Biochemist: The target is SdhE from Rhodobacterales, the FAD assembly factor that helps attach the FAD cofactor to succinate dehydrogenase. The sequence may be one domain of it.

Target sequence: MSGIPYDQLKETPGAHAGETPEHRVKRLAMRSMRRGIKEMDIILTRYADDHLEDMSADELDLYEALLGENDQDLYQWVSGQQDAPEALSELISRIANHMQSR

The binder is an antibody Fv, a VH paired with a VL, each numbered straight along its own chain.

Starting VH and VL: VH: QVQLQESGPGLVKPSETLSLTCTVSGYTIKRGDTWGWIRQPPGKGLEWIGSILSKEITDYNPSLKTRVTISVDTSKNQFSLKLSSVTAADTAVYYCARLEYILSIAYGGLTKYIDIWGQGTMVTVSS VL: QSALTQPPSASGSPGQSVTISCTGTSSVDISGLGVSWYQQHPGKAPKLMIYEDSKRPSGVPDRFSGSKSGNTASLTVSGLQAEDEADYYCSSDVDSSYIVFGGGTKLTVL

Predicted structure:
Amino acid sequence: MSGIPYDQLKETPGAHAGETPEHRVKRLAMRSMRRGIKEMDIILTRYADDHLEDMSADELDLYEALLGENDQDLYQWVSGQQDAPEALSELISRIANHMQSR
Amino acid sequence: QVQLQESGPGLVKPSETLSLTCTVSGYTIKRGDTWGWIRQPPGKGLEWIGSILSKEITDYNPSLKTRVTISVDTSKNQFSLKLSSVTAADTAVYYCARLEYILSIAYGGLTKYIDIWGQGTMVTVSS
Amino acid sequence: QSALTQPPSASGSPGQSVTISCTGTSSVDISGLGVSWYQQHPGKAPKLMIYEDSKRPSGVPDRFSGSKSGNTASLTVSGLQAEDEADYYCSSDVDSSYIVFGGGTKLTVL
Repeated sequence: MSGIPYDQLKETPGAHAGETPEHRVKRLAMRSMRRGIKEMDIILTRYADDHLEDMSADELDLYEALLGENDQDLYQWVSGQQDAPEALSELISRIANHMQSR
Repeated sequence: QVQLQESGPGLVKPSETLSLTCTVSGYTIKRGDTWGWIRQPPGKGLEWIGSILSKEITDYNPSLKTRVTISVDTSKNQFSLKLSSVTAADTAVYYCARLEYILSIAYGGLTKYIDIWGQGTMVTVSS
Repeated sequence: QSALTQPPSASGSPGQSVTISCTGTSSVDISGLGVSWYQQHPGKAPKLMIYEDSKRPSGVPDRFSGSKSGNTASLTVSGLQAEDEADYYCSSDVDSSYIVFGGGTKLTVL
């Protein structure tokens, strides 16, 4: 995770110990659907519905770290109004591109 | 591939509730999908009625919003329209639709458009 | 009193180009909004031809093109064919809240 220190990616340790992969995907899907602004509800629900079940463990770790970010910041990054942090730049790009058309 | 089919009574009495169902085939309704209704009075233009995001976020035409309810039944793969207190002015062809959101790079925000239309069903409001 | 203004009719001869305009009103400024175009043949449901000003969905011929300059969007149909005779509606999503339509333009192929 070049650009985000590992300790920031580990900000939620222990709370999910012993979690099955299926429970993790359900938990992250719920977090994707329950955002603080309508725009991020739509954007992240759409991305999660199509991608969460196919993510590797490393991809889920990065996605979970992204879900911990402020929704106004996430929206500015996804919409291109502000540059995303380097560690999230590729993932933000994929999320934004997912909203172009089906 | 994805197909939308309206069903419901073609004749509704004034002051009653117009009730239509749209059946989705070739696609399973998902969270994050947006479904909507549009109508067209005979010989006239298109009028947007409203839409619903599956998380129950509704956007209704302001001129109709006090009379409109749109809902989704995922167990039947259907969504529906109820329009209360109808008059002859509500006589129209009613279309169900799937809406798509796109993130506008040029304007930095979400916008929606209609990507799939149903076949349309005529509803006449008459005594 | 459509929120978007379209000419009620347009015409052209086979093989020529025709442009249909869609202008925002004082209540709806489309310079900051995406515009979509729908084609409707008589007795049929509308079909999406253009979204986000100029994007064409799969299966729509490339002789249909869209553009926008300021508060006016345009649909251009080049290489006009008899089957292009239809009503055309512009549309926009106002404030991510509600969709408005133009009054429609009847395109006649002479």

Where does it sit?

Structural biologist: Mostly on target helices. Ile42, Ile43, Val78, Ala96 and Met99 offer greasy surface, while Lys38, Asp41, Arg46, Asp49 and Arg102 bring charge. Gly80, Gln81 and Arg102 lie in loops. Both the structures and the changes in binding come from a prediction model, and none of it has been tested at the bench.

Biochemist: Start with VH CDR3 and the swap I105T. Ile105 has no steady contact with the target. What does threonine do?

Structural biologist: Computed binding stays level, so the starting design remains the best design so far. Thr105 only grazes the target's Gln100. Little was at stake here, which probably explains the small effect.

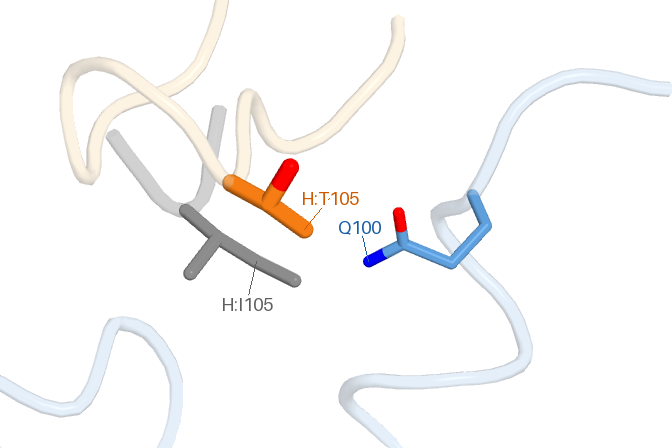
VH I105T near the target's Gln100, with the old side chain in gray, the new one in orange and the target in blue. Only one of the repeated predictions is pictured each time, with dashes for its possible hydrogen bonds; only those that persist from model to model count as bonds in the text.

Biochemist: Next, a double mutant in the same loop: L103S with G108W. Leu103 packs against the target's Val78, Ser79, Ala96 and Met99, and its backbone hydrogen-bonds to Met99 and Gln100. Gly108 offers a backbone hydrogen bond to Gln81.

Structural biologist: Computed binding drops sharply, and neither swap is kept. The model can't place Ser103 or Trp108 reliably, so there are no new contacts to read. Small, polar serine likely fills the greasy site poorly, but the two swaps can't be separated.

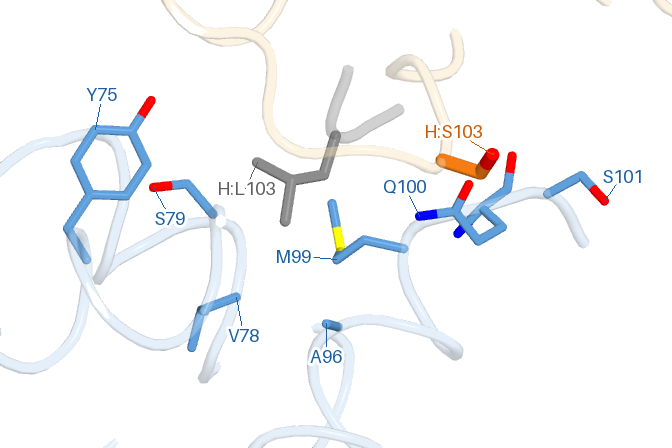
VH L103S laid onto the earlier design's pose, with target residues including Val78, Ala96 and Met99.

Biochemist: What if Leu103 becomes arginine, L103R, together with S96W in VL CDR3? Ser96 gives a backbone hydrogen bond to the target's Lys38.

Structural biologist: This mutant is expected to be a weaker binder, and the best design so far stands. Neither new side chain settles into a dependable position. A charged arginine is a likely misfit among greasy residues, though the tryptophan may share the blame.

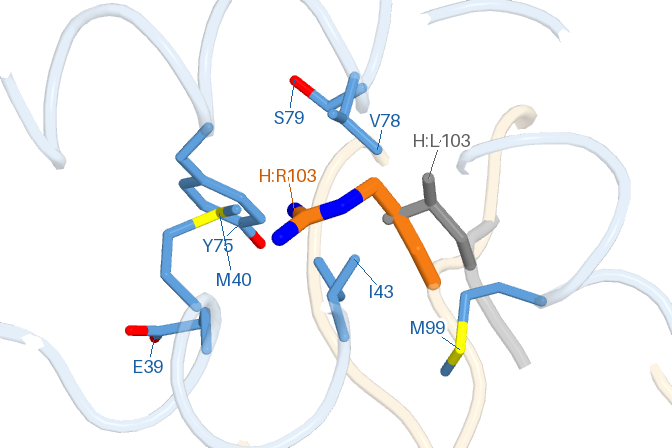
VH L103R laid onto the earlier design's pose, with target residues including Ile43, Val78 and Met99.

Biochemist: Now G32R in VH CDR1 plus L110H in CDR3. Gly32 lightly touches the target's Arg46 and Asp49. Leu110 packs on Ile42 and Ile43, and its backbone bonds to Tyr75.

Structural biologist: Computed binding falls a long way, so both swaps are dropped. The model is unsure where either new residue goes. Histidine is more polar than leucine and may suit the two isoleucines badly, but the bulky Arg32 arrived at the same time.

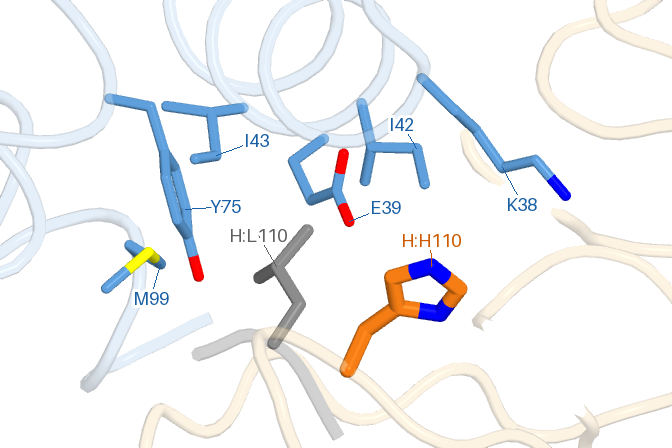
VH L110H, with target residues including Ile42, Ile43 and Tyr75.

Biochemist: Then K55A in VH CDR2 and E100M in CDR3. Lys55 has no steady contact, whereas Glu100 forms salt bridges with the target's Arg46 and Arg102.

Structural biologist: Despite that, there is no real change in computed binding, and the best design so far is the same. Met100 still packs on Arg102, and the backbone of VH Tyr101 gains a hydrogen bond to Arg46. Those contacts may make up for the lost charge pairs. Ala55 touches nothing steadily.

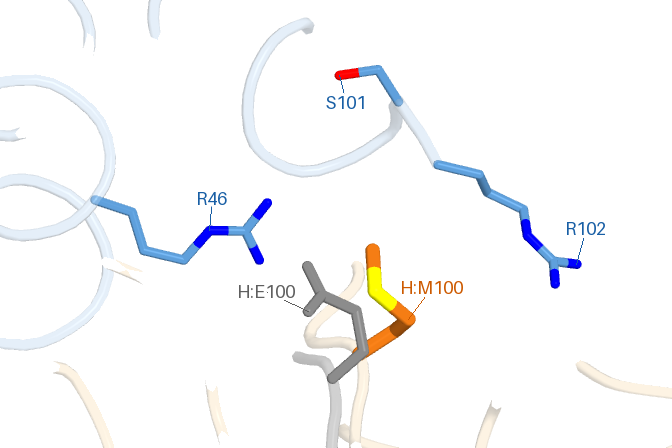
VH E100M beside the target's Arg46, Ser101 and Arg102.

Biochemist: Back to Leu103, this time with a single swap, L103N. The leucine still has its packing and backbone bonds to lose.

Structural biologist: The mutant is predicted to bind far more weakly, and leucine stays. Asn103 has no reliable placement. With no partner swap to confuse matters, the loss belongs to this position, probably because a polar side chain replaces a greasy one.

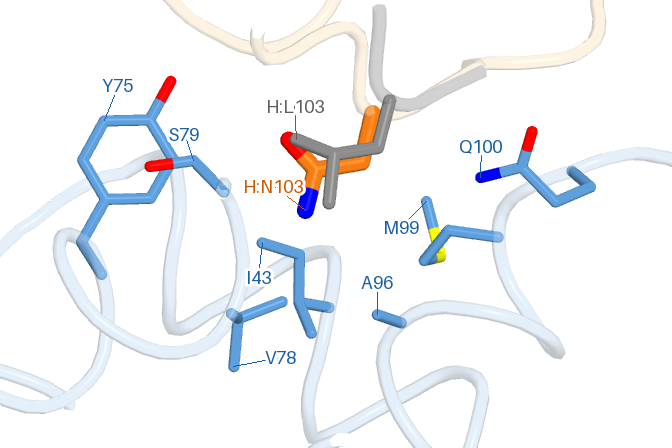
VH L103N laid onto the earlier design's pose, with target residues including Val78, Ala96 and Met99.

Biochemist: And L110F alone? That keeps a greasy side chain where Leu110 meets Ile42 and Ile43.

Structural biologist: Computed binding goes down, so Leu110 remains. The model doesn't commit to a position for Phe110. Since phenylalanine is also greasy, its larger size is the likelier problem.

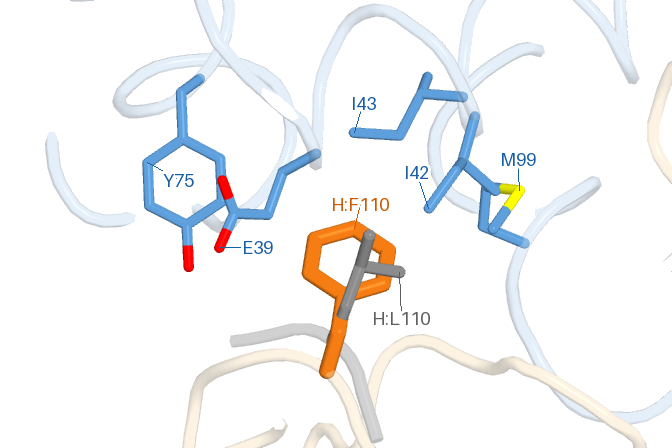
VH L110F, with target residues including Ile42, Ile43 and Tyr75.

Biochemist: Gly108 now changes by itself, G108L. The glycine has only its backbone bond to the target's Gln81.

Structural biologist: Computed binding goes up, and G108L is carried forward. Leu108 keeps the backbone bond and adds packing on Gln81. Nearby, VH Ile105 gains contact with Gln100, while Ile102 and the backbone of Leu103 lose theirs to it. The added side-chain surface plausibly helps.

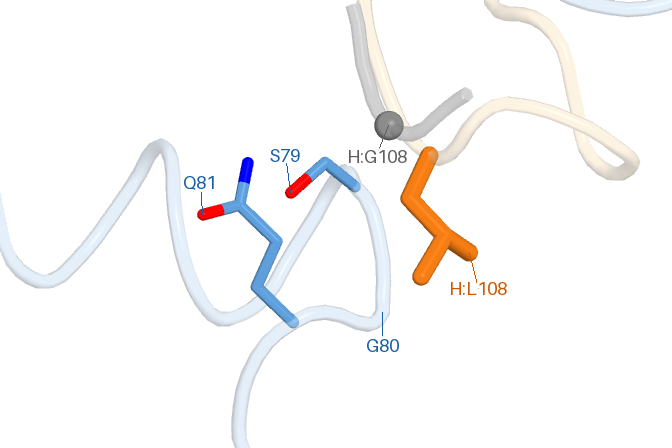
VH G108L beside the target's Ser79, Gly80 and Gln81.

Biochemist: Over to the VL framework, with Y51K. Tyr51 makes no steady contact.

Structural biologist: The lysine mutant is expected to be a weaker binder and isn't adopted. Lys51 comes lightly against the target's Ser101 and Arg102. Bringing a positive charge towards an arginine is a plausible cost.

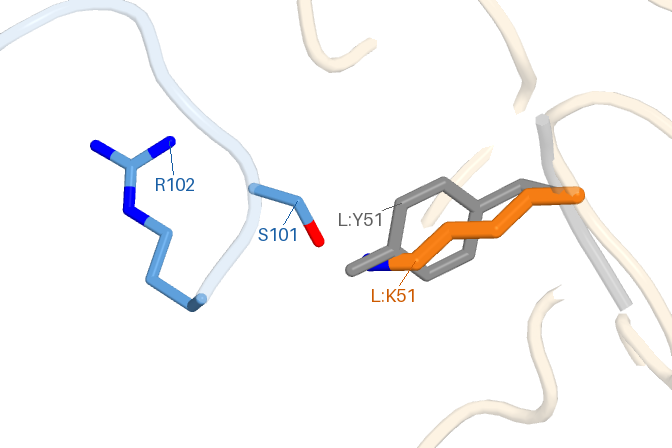
VL Y51K near the target's Ser101 and Arg102.

Biochemist: Consider E100Q in VH CDR3 with K55H in VL CDR2. Glu100 still has its salt bridges to Arg46 and Arg102, and VL Lys55 has no steady contact.

Structural biologist: Computed binding barely moves, and neither swap is kept. Gln100 just brushes Arg46, and His55 makes no steady contact. Elsewhere, VH Ile57 picks up Asp41 and Leu103 picks up Ile43, which may offset the lost charge pairs.

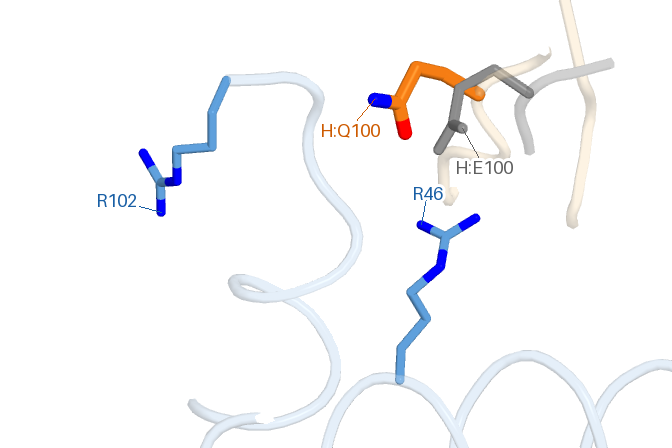
VH E100Q beside the target's Arg46 and Arg102.

Biochemist: What about an aromatic at 103? The pair is L103F and Y113F, both in VH CDR3. Leu103 packs on Val78, Ser79, Ala96 and Met99, with backbone bonding to Met99. Tyr113 only skims Arg102.

Structural biologist: A steep fall in computed binding, so both are rejected. Phe103 keeps the backbone bonding but packs on Tyr75 and Ser79 instead. Phe113 has no steady contact. VH Asp33 gains a salt bridge with Arg102, yet Leu108 and Leu110 lose their backbone bonds to Gln81 and Tyr75. The bigger ring at 103 may disturb the loop, though Y113F can't be ruled out.

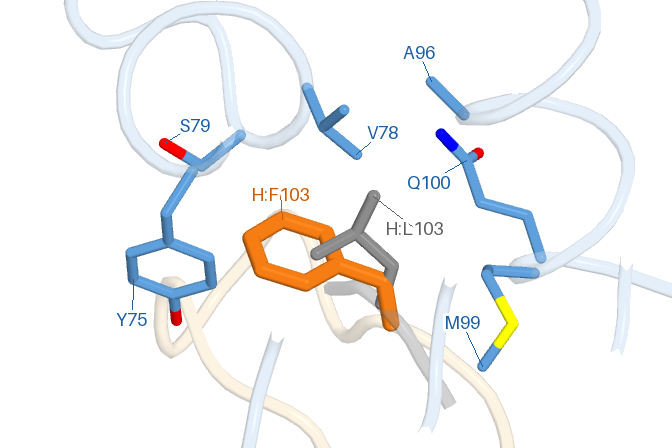
VH L103F, with target residues including Tyr75, Ser79 and Met99.

Biochemist: Next, D59E in VH CDR2 with E100I in CDR3. Asp59 forms a salt bridge with the target's Lys38, and Glu100 has its pair with Arg46 and Arg102.

Structural biologist: This one is predicted to bind more strongly, and both swaps join the best design so far. Glu59 keeps the salt bridge and also packs on Lys38, perhaps thanks to its longer side chain. Ile100 packs on Arg102 without a charge pair. VH Arg31 also gains a salt bridge with Asp49, Ile57 reaches Asp41, and Leu110 reaches Tyr75. How the two swaps share the gain is unknown.

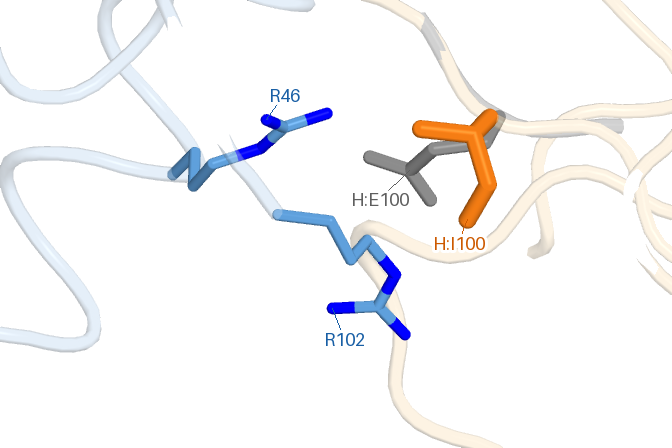
VH E100I beside the target's Arg46 and Arg102.

Biochemist: Does a negative charge fare any differently at 103? The swap is L103D, against the leucine's packing on Val78, Ser79, Ala96 and Met99.

Structural biologist: Computed binding plunges, and Leu103 stays. No trustworthy position emerges for Asp103. A charged side chain likely pays a penalty for sitting in greasy surroundings.

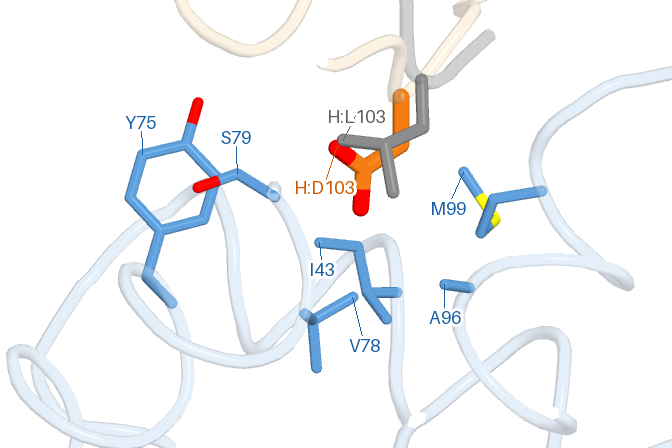
VH L103D laid onto the earlier design's pose, with target residues including Val78, Ala96 and Met99.

Biochemist: In VH CDR1, Y27F removes a hydroxyl. Tyr27 has a hydrogen bond to the target's Arg102.

Structural biologist: Computed binding is essentially unchanged, so the tyrosine is left in place. Phe27 has no steady contact. The hydrogen bond seems to contribute little in the model, and the contacts don't say why.

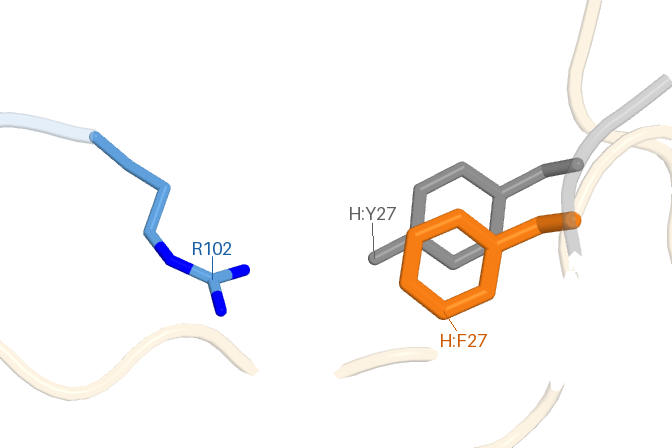
VH Y27F near the target's Arg102.

Biochemist: Now two swaps in VH CDR2, L53F and I57H. Leu53 packs on the target's Ile42, and Ile57 on Lys38 and Asp41.

Structural biologist: The double mutant is expected to be a stronger binder, and both swaps are retained. Phe53 spreads over Asp41, Ile42 and Thr45. His57 keeps its packing and adds a hydrogen bond to Asp41. A larger ring and a polar partner for an acid both make sense, but their separate shares aren't known.

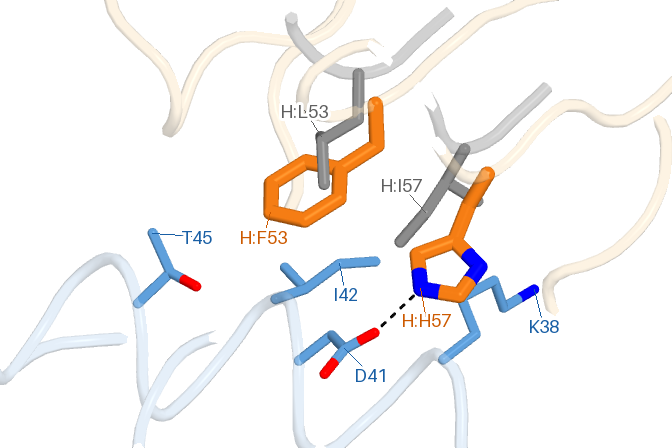
VH L53F and I57H beside the target's Lys38, Asp41, Ile42 and Thr45.

Biochemist: Leu110 again, with L110S alone. It now packs on Glu39, Ile42 and Ile43, with its backbone bonded to Tyr75.

Structural biologist: Computed binding drops heavily, and the leucine is kept. Ser110 can't be placed with any assurance. Serine is smaller and more polar, so it probably gives up much of the greasy packing.

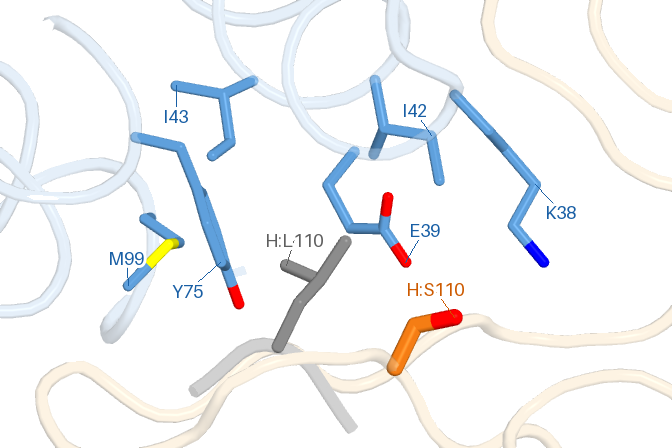
VH L110S, with target residues including Glu39, Ile42 and Ile43.

Biochemist: A longer polar side chain, then: L110Q, paired with D33E in VH CDR1. Leu110 has the same contacts as before, and Asp33 has no steady one.

Structural biologist: Again a large loss in computed binding, and neither swap goes forward. Both new residues are left without a clear position. Glutamine's polarity is a reasonable suspect, though D33E clouds the picture.

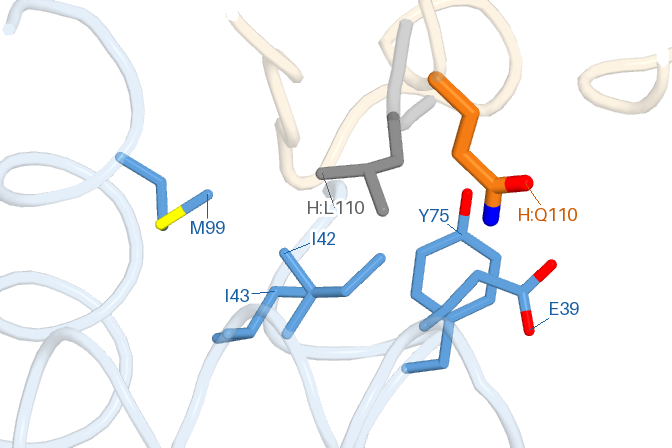
VH L110Q laid onto the earlier design's pose, with target residues including Glu39, Ile42 and Ile43.

Biochemist: And I100V in VH CDR3, trimming the isoleucine that packs on Arg102?

Structural biologist: The two come out about equal in computed binding, so Ile100 stays. Val100 also packs on Arg102. The side chains are similar in size and greasiness, which fits the small effect.

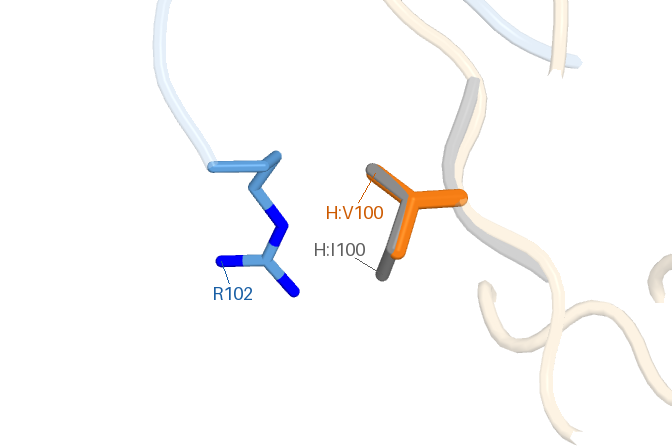
VH I100V beside the target's Arg102.

Biochemist: So which design comes out on top?

Structural biologist: The one carrying G108L, D59E, E100I, L53F and I57H, all in VH. It is predicted to bind much more strongly than the starting antibody.

Final VH and VL: VH: QVQLQESGPGLVKPSETLSLTCTVSGYTIKRGDTWGWIRQPPGKGLEWIGSIFSKEHTEYNPSLKTRVTISVDTSKNQFSLKLSSVTAADTAVYYCARLIYILSIAYLGLTKYIDIWGQGTMVTVSS VL: QSALTQPPSASGSPGQSVTISCTGTSSVDISGLGVSWYQQHPGKAPKLMIYEDSKRPSGVPDRFSGSKSGNTASLTVSGLQAEDEADYYCSSDVDSSYIVFGGGTKLTVL

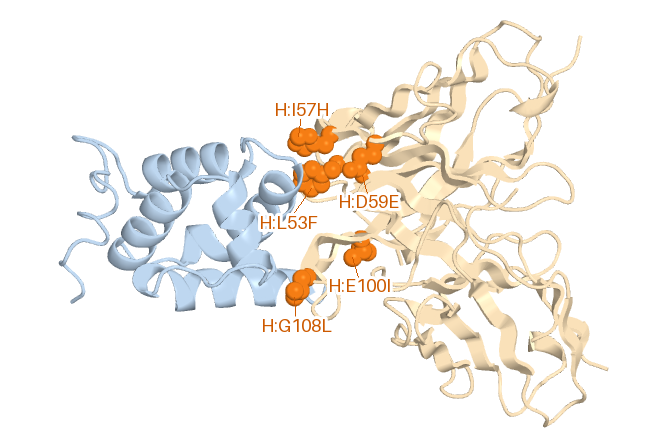
The whole final complex, with the target pale blue, the binder pale orange, and the side chains that differ from the start as orange spheres.

Biochemist: What does this target want from a binder?

Structural biologist: The predictions favor leucine at VH 103 and 110, the two anchors of CDR3. At 103, asparagine and aspartate each fail alone, and serine, arginine and phenylalanine fail in company. At 110, phenylalanine and serine fail alone, and histidine and glutamine fail alongside other swaps. So the model disfavors polar or charged side chains there, and greasy ones that are too large.

Biochemist: And around those anchors?

Structural biologist: Leucine at VH 108 is favored over glycine, for its packing on the target's Gln81. In CDR2, the predictions favor an acid at 59 facing Lys38, an aromatic at 53 over Ile42, and histidine at 57 by Asp41. The gains at 53, 57 and 59 came in pairs, so their individual worth is unsettled.

Biochemist: What about the arginine side of the site?

Structural biologist: VH 100 is tolerant. Methionine and glutamine match glutamate, each with a second swap present, and valine matches isoleucine, so a salt bridge there looks dispensable. Lysine at VL 51, near Arg102, is best avoided. The final model still has like charges close together, VH Glu56 by the target's Asp41 and VH Arg98 by its Arg102. Neither position has been varied, so they remain open questions.